# Designing a nanobody against 8-oxo-dGTP diphosphatase

Target, 8-oxo-dGTP diphosphatase from Ligilactobacillus: MLKVAASVIVKDGKILAARRKAERIGGGYWEFPGGKVEANETPKQACQREVLEELGDEAEILERLKVKRHYQTPYGSLEIDFFWTRLKTFNLKHVAASEYRWLTKEELWDVDWLEASKPAVSLIAQTNLEKYDE

Starting nanobody (VHH): EVQLLESGGGEVQPGGSLRLSCAASGFTFSDFIMSWYRQAPGKQREWVSHIRKDGITYYAESVKGRFTISRDNAKNTLYLQMSSLRAEDTAVYYCARIEVIGYIEFVVWGQGTLVTVKP

The predicted pose of the binder on its target:
């Protein structure tokens, strides 16, 4: 029923993490840029839209991270897709989050991730980022 | 069944203090983010403060330094200590159980307790 798409943005062997603003539910926790997939768009299109809205940049959305997608929750079924993502300019505008960090693999667990992000973080730790770093 | 029962509201003079309580039942209290929201007459419900499972706290700018959120996991109770109260703090205050699942936010609301700060 609910669909979410998020972007794992790679630059120079690092990935971009965004800290939710305190006033949001889950405020203070970290996540990958993303959000709900709207009607009449694909998960990849949602990633492109969210990157433009949240970061002010264009994105090339690459392949999906191979992590668990489907969850049953007390509120219904949920589908989450994470996509390897390359930005066009990397001239970021910080409008949606309270803080952004570029994390190395060694730093991945230095921040408190939302639970839904953790499977992606674990996969990132095991992945050669050079494939997506261009 | 999940229940959130607020108490401690009332009338207070400007500069006064109140302590709100929220008694929780029907779920494992220590597993959840707990929060206070408020709704003034004719306005949207707004976030006041939340406290994480590990005890880390966050506050709206309008209440920072004046309000203190805390939790007692042994008593399944959430608290809001309010001090230096102002007229703009007049609102119904709601206890909330917070859950974020897959970027989606889920909230269970209490029934609310009225705080009136007299002019």
């Amino acid at each position: 029923m609910l669909k979410v798409a998020a972007s794992v943005i790679v630059k120079d062997g690092k990935i971009l993490a965004a800290r939710r603003k305190a006033e949001r539910i889950g405020g203070g926790y970290w996540e990958f840029p993303g959000g709900k997939v709207e009607a009449n768009e694909t998960p990849k299109q949602a990633c492109q839209r969210e990157v433009l809205e949240e970061l002010g940049d264009e994105a090339e959305i690459l392949e999906r991270l191979k992590v668990k997608r489907h969850y049953q929750t007390p509120y219904g079924s949920l589908e989450i897709d994470f996509f390897w993502t390359r930005l066009k300019t990397f001239n970021l505008k910080h409008v949606a989050a309270s803080e952004y960090r570029w994390l190395t693999k060694e730093e991945l667990w230095d921040v408190d991730w939302l639970e839904a992000s953790k499977p992606a973080v674990s996969l990132i730790a095991q992945t050669n980022l050079e494939k997506y770093d261009e | 069944e999940v229940q959130l029962l607020e108490s401690g509201g009332g009338e207070v003079q400007p500069g006064g203090s109140l302590r709100l309580s929220c008694a929780a039942s029907g779920f494992t209290f220590s597993d959840f983010i707990m929060s206070w929201y408020r709704q003034a007459p004719g306005k949207q419900r707004e976030w006041v403060s939340h406290i994480r499972k590990d005890g880390i706290t966050y506050y709206a700018e309008s209440v920072k330094g004046r309000f203190t959120i805390s939790r007692d996991n042994a008593k399944n109770t959430l608290y809001l200590q309010m001090s230096s109260l102002r007229a703009e703090d007049t609102a119904v205050y709601y206890c909330a159980r917070i859950e974020v699942i897959g970027y989606i936010e889920f909230v269970v609301w209490g029934q609310g307790t009225l705080v009136t700060v007299k002019p």

The site combines target strands carrying L2, V4, R20, Y29 and E31 with loops around I25, Y75 and D112. The binder's CDR3 covers much of it, while CDR1 and CDR2 meet the area around target Y29. Numbering is sequential along each chain and follows no antibody scheme.

All structures and outcomes here are computed predictions, untested by experiment. Each step makes one substitution in the parent sequence, the best binder up to that point.

## The CDR3 tip and the patch around target Y29

The first step, I104E, replaces a CDR3 isoleucine that lies against target L2, V4 and K36. Computed binding is essentially unaltered, and the parent sequence stays. The glutamate touches only target L2, while binder Y103 gains contact with target I80. The glutamate's methylene groups may partly stand in for isoleucine.

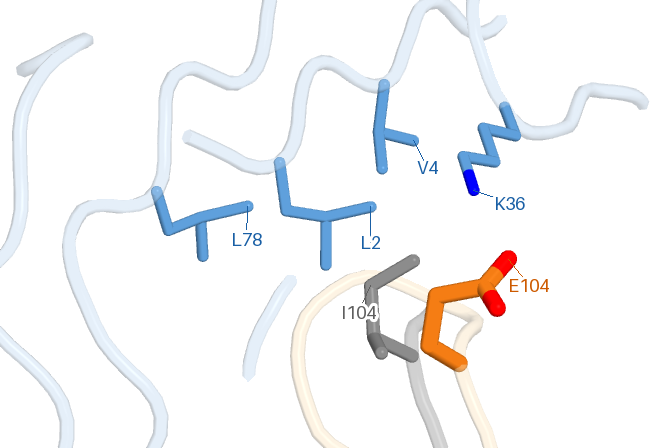
I104E beside target L2, V4, K36 and L78, with the old side chain gray, the new one orange and target residues blue. Dashes in these pictures mark polar contacts in a single prediction; some don't hold up in repeat predictions, and the text doesn't count them.

R52S shortens a CDR2 arginine that rests on target Y29 and forms a salt bridge with target D112. Once it is introduced, the binder is predicted to hold the target more loosely. The variant has no reliable modelled placement, but serine presumably lacks the reach and charge this patch needs.

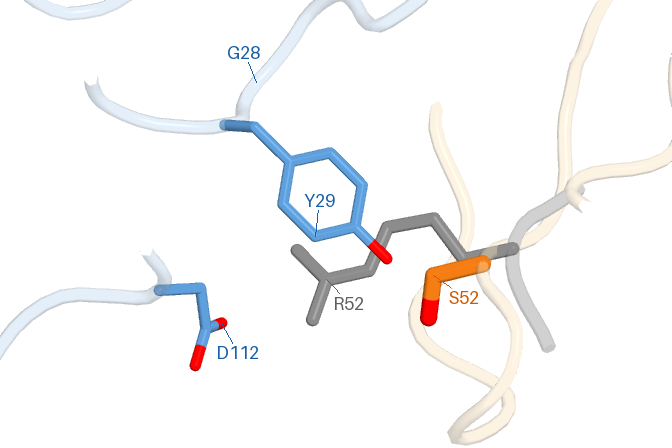
R52S with target G28, Y29 and D112.

I33L moves the branch point of a CDR1 side chain that also touches target Y29. With it in place, predicted engagement is worse than for the parent sequence. The bound geometry is uncertain, so a need for isoleucine's particular shape is only an inference.

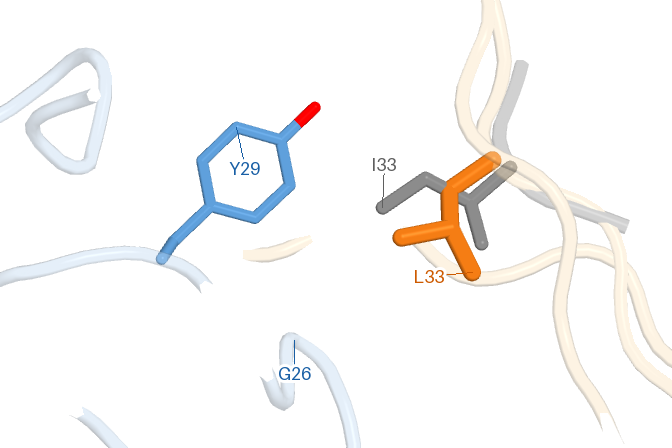
I33L with target G26 and Y29.

R52P puts proline in place of the arginine facing target Y29 and D112. Following this substitution, the target is expected to be bound less well. No dependable complex emerges. Like serine, proline cannot form the salt bridge, and it may also strain CDR2.

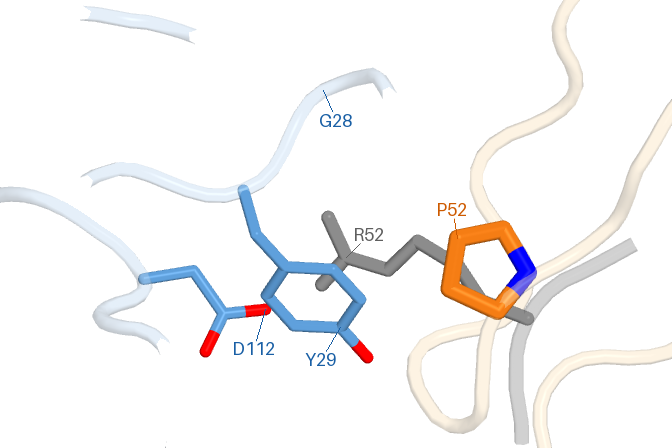
R52P with target G28, Y29 and D112.

I104D brings a short acid to the CDR3 position contacting target L2, V4 and K36. Computed binding is weaker, and the new contacts cannot be assigned with confidence. Aspartate has less nonpolar length than glutamate, which may make it a poorer stand-in for isoleucine.

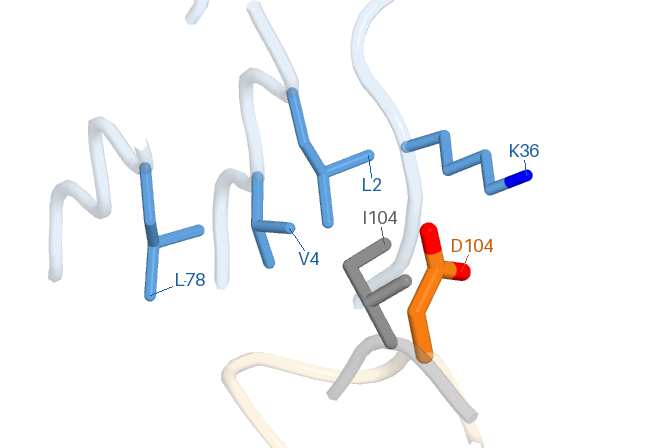
I104D with target L2, V4, K36 and L78.

## CDR3 at target Y75 and E31

E99L exchanges a CDR3 glutamate, hydrogen-bonded to target Y75, for leucine. Once the exchange is made, the modelled binder holds the target more loosely. Its placement is unresolved, though losing a hydrogen-bond acceptor is a plausible cause. The starting design is still the parent sequence.

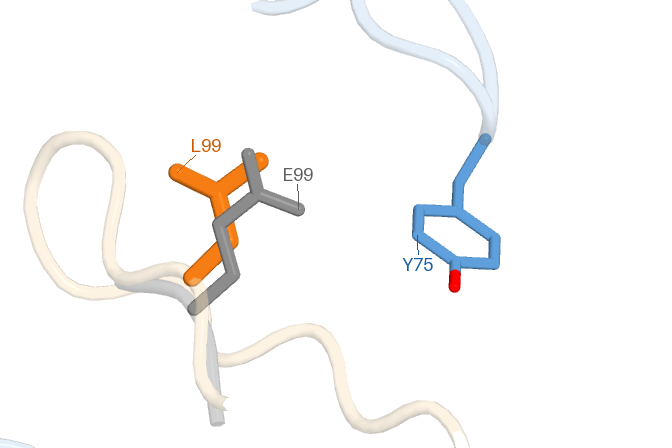
E99L with target Y75.

Y103K replaces a CDR3 tyrosine that sits against target V4, A6, E31, F32 and G34 and hydrogen-bonds to target S117 and the F32 backbone. With lysine in place, predicted engagement is better, and Y103K joins the parent sequence.

Lysine gives up target A6 and S117 but keeps V4, G34 and the F32 backbone bond. It also touches target G35 and forms a salt bridge with target E31. That charge pairing probably outweighs both the lost contacts and the nearness of positively charged target R20.

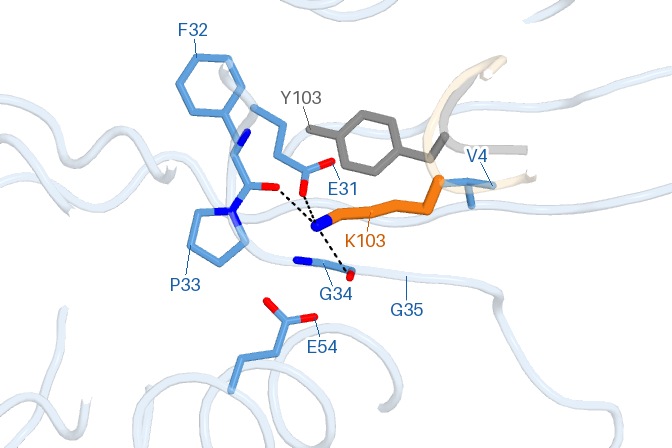
Y103K with target V4, E31, F32, G34 and G35.

F106Y adds a hydroxyl to the CDR3 ring lying against target Y75. Following this step, the target is expected to be bound far better, and the substitution is carried forward. The ring still meets Y75, while binder K103 is no longer close to target R20 or G35. Reduced repulsion may contribute, but the contacts do not explain so large a gain.

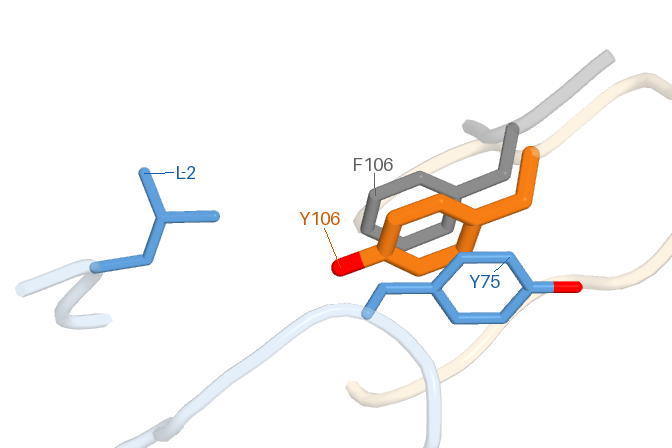
F106Y with target L2 and Y75.

## CDR3 along the basic patch and neighboring surfaces

E105V removes a CDR3 glutamate that forms salt bridges with target R20 and R24 and touches target I25. Computed binding is far weaker. Valine keeps the I25 contact and binder Y37 gains one, but binder V100 and V107 lose theirs. The missing salt bridges are the likeliest cause.

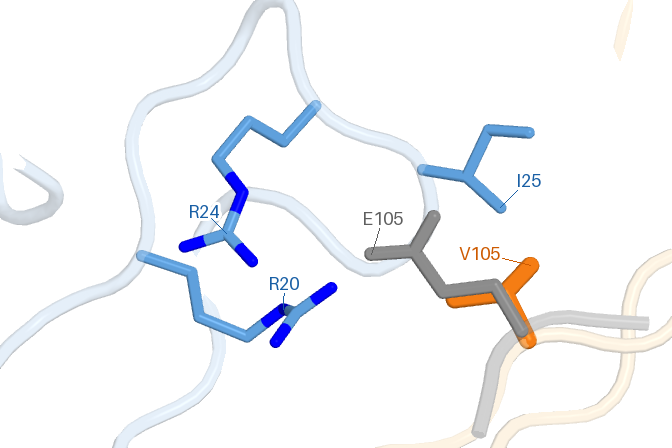
E105V with target R20, R24 and I25.

E105W puts a large aromatic in place of that same partner of target R20 and R24. Once it is introduced, the binder is predicted to bind far more loosely. Tryptophan spreads over target R20, I25, G26 and L114, while binder V100 loses I25. Broader packing apparently cannot replace the negative charge.

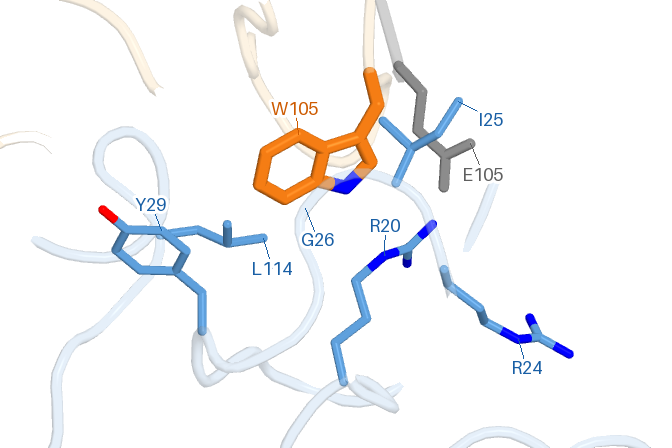
E105W with target R20, R24, I25, G26 and L114.

E99D shortens the CDR3 acid that hydrogen-bonds to target Y75. With aspartate in place, modelled engagement is far worse than for the parent sequence. The bond survives and the side chain now rests against Y75, while binder K103 again approaches target R20 and G35. Taken with E99L, this suggests that both glutamate's length and its polarity help position the loop.

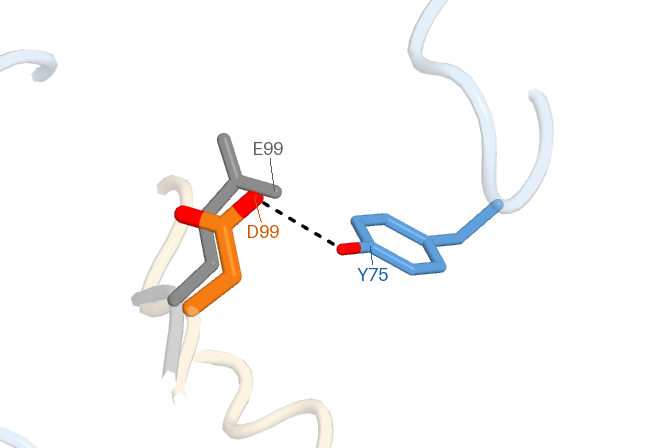
E99D with target Y75.

I104P places proline where the CDR3 isoleucine meets target L2, V4 and K36. Following the change, the target is expected to be bound far less well. No trustworthy arrangement is found. Proline may impose a backbone shape that this part of the loop cannot accommodate.

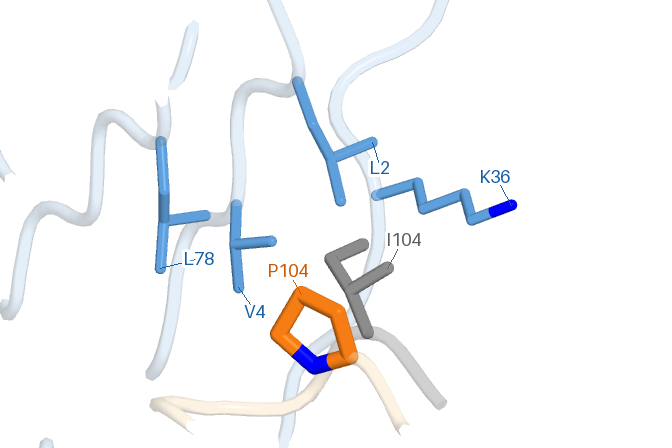
I104P with target L2, V4, K36 and L78.

V100Y enlarges a CDR3 valine nestled against target I25 and L114. Computed binding is far weaker. Tyrosine keeps L114, loses I25, leans on target R20 and hydrogen-bonds to target R20 and E31; binder K103 regains target G35. Despite its new bonds, the ring may crowd target residues that already pair with binder E105 and K103.

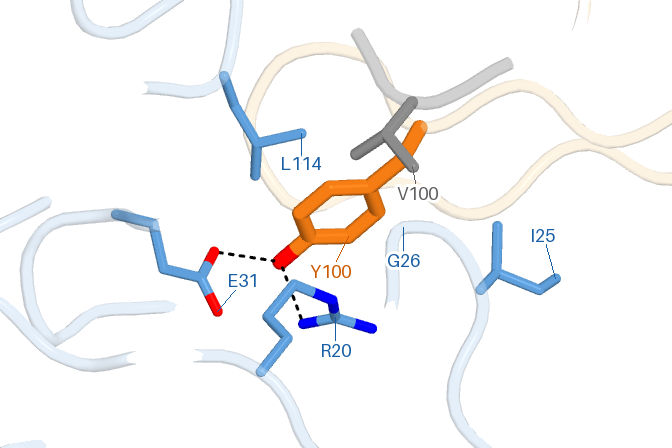
V100Y with target R20, I25, E31 and L114.

## The target loop from I25 to G27

The parent sequence at this point carries Y103K and F106Y. H50Q replaces a CDR2 histidine that lies against target G27 and hydrogen-bonds to its backbone. Once glutamine is installed, the predicted hold is looser, so histidine stays. The hydrogen bond remains without the packing, and binder K103 touches target G35. A flat ring probably fits against glycine better than a flexible amide does.

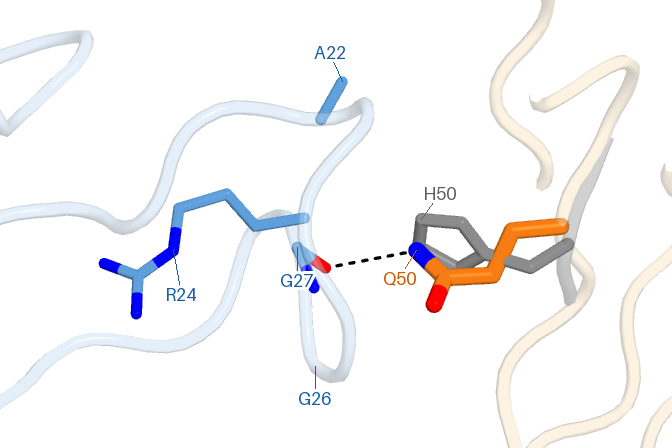
H50Q with target A22, R24, G26 and G27.

I98V trims a methyl group from a CDR3 residue touching target I25. With valine in place, predicted engagement is better than for the parent sequence, and the substitution is kept. Valine still meets I25, and binder E99 now rests against target Y75 as well as bonding to it. The smaller side chain may let the loop settle more closely.

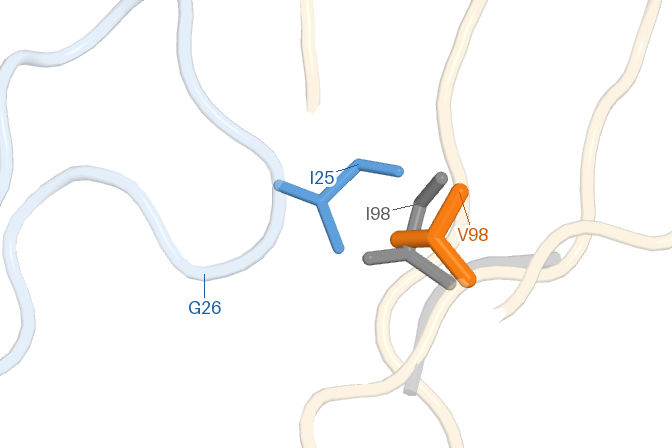
I98V with target I25 and G26.

## The whole interface

The best design combines I98V, Y103K and F106Y. It is predicted to bind far better than the start, and its interface is modelled with confidence.

Final sequence: EVQLLESGGGEVQPGGSLRLSCAASGFTFSDFIMSWYRQAPGKQREWVSHIRKDGITYYAESVKGRFTISRDNAKNTLYLQMSSLRAEDTAVYYCARVEVIGKIEYVVWGQGTLVTVKP

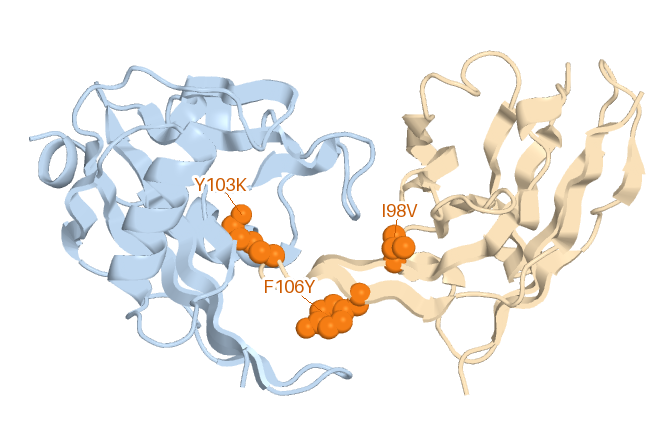
The final complex, with the target pale blue, the binder pale orange and the side chains changed by I98V, Y103K and F106Y as orange spheres.

The predictions favor a binder that matches the target's charges: lysine at 103 for target E31, glutamate at 105 for target R20 and R24, and arginine at 52 for target D112. Around target Y75, they favor tyrosine at binder position 106 and glutamate at 99.

The packing positions appear sensitive to shape. Valines at binder positions 98 and 100 suit target I25, isoleucine at 33 suits target Y29, and histidine at 50 suits target G27. Binder position 104, beside target L2, accepts isoleucine or glutamate.

The predictions argue against trading the binder's charges at 52, 99 or 105 for neutral side chains, using aspartate at 99 or 104, placing proline at 52 or 104, and adding a bulky ring at 100 or 105, even where it makes new contacts.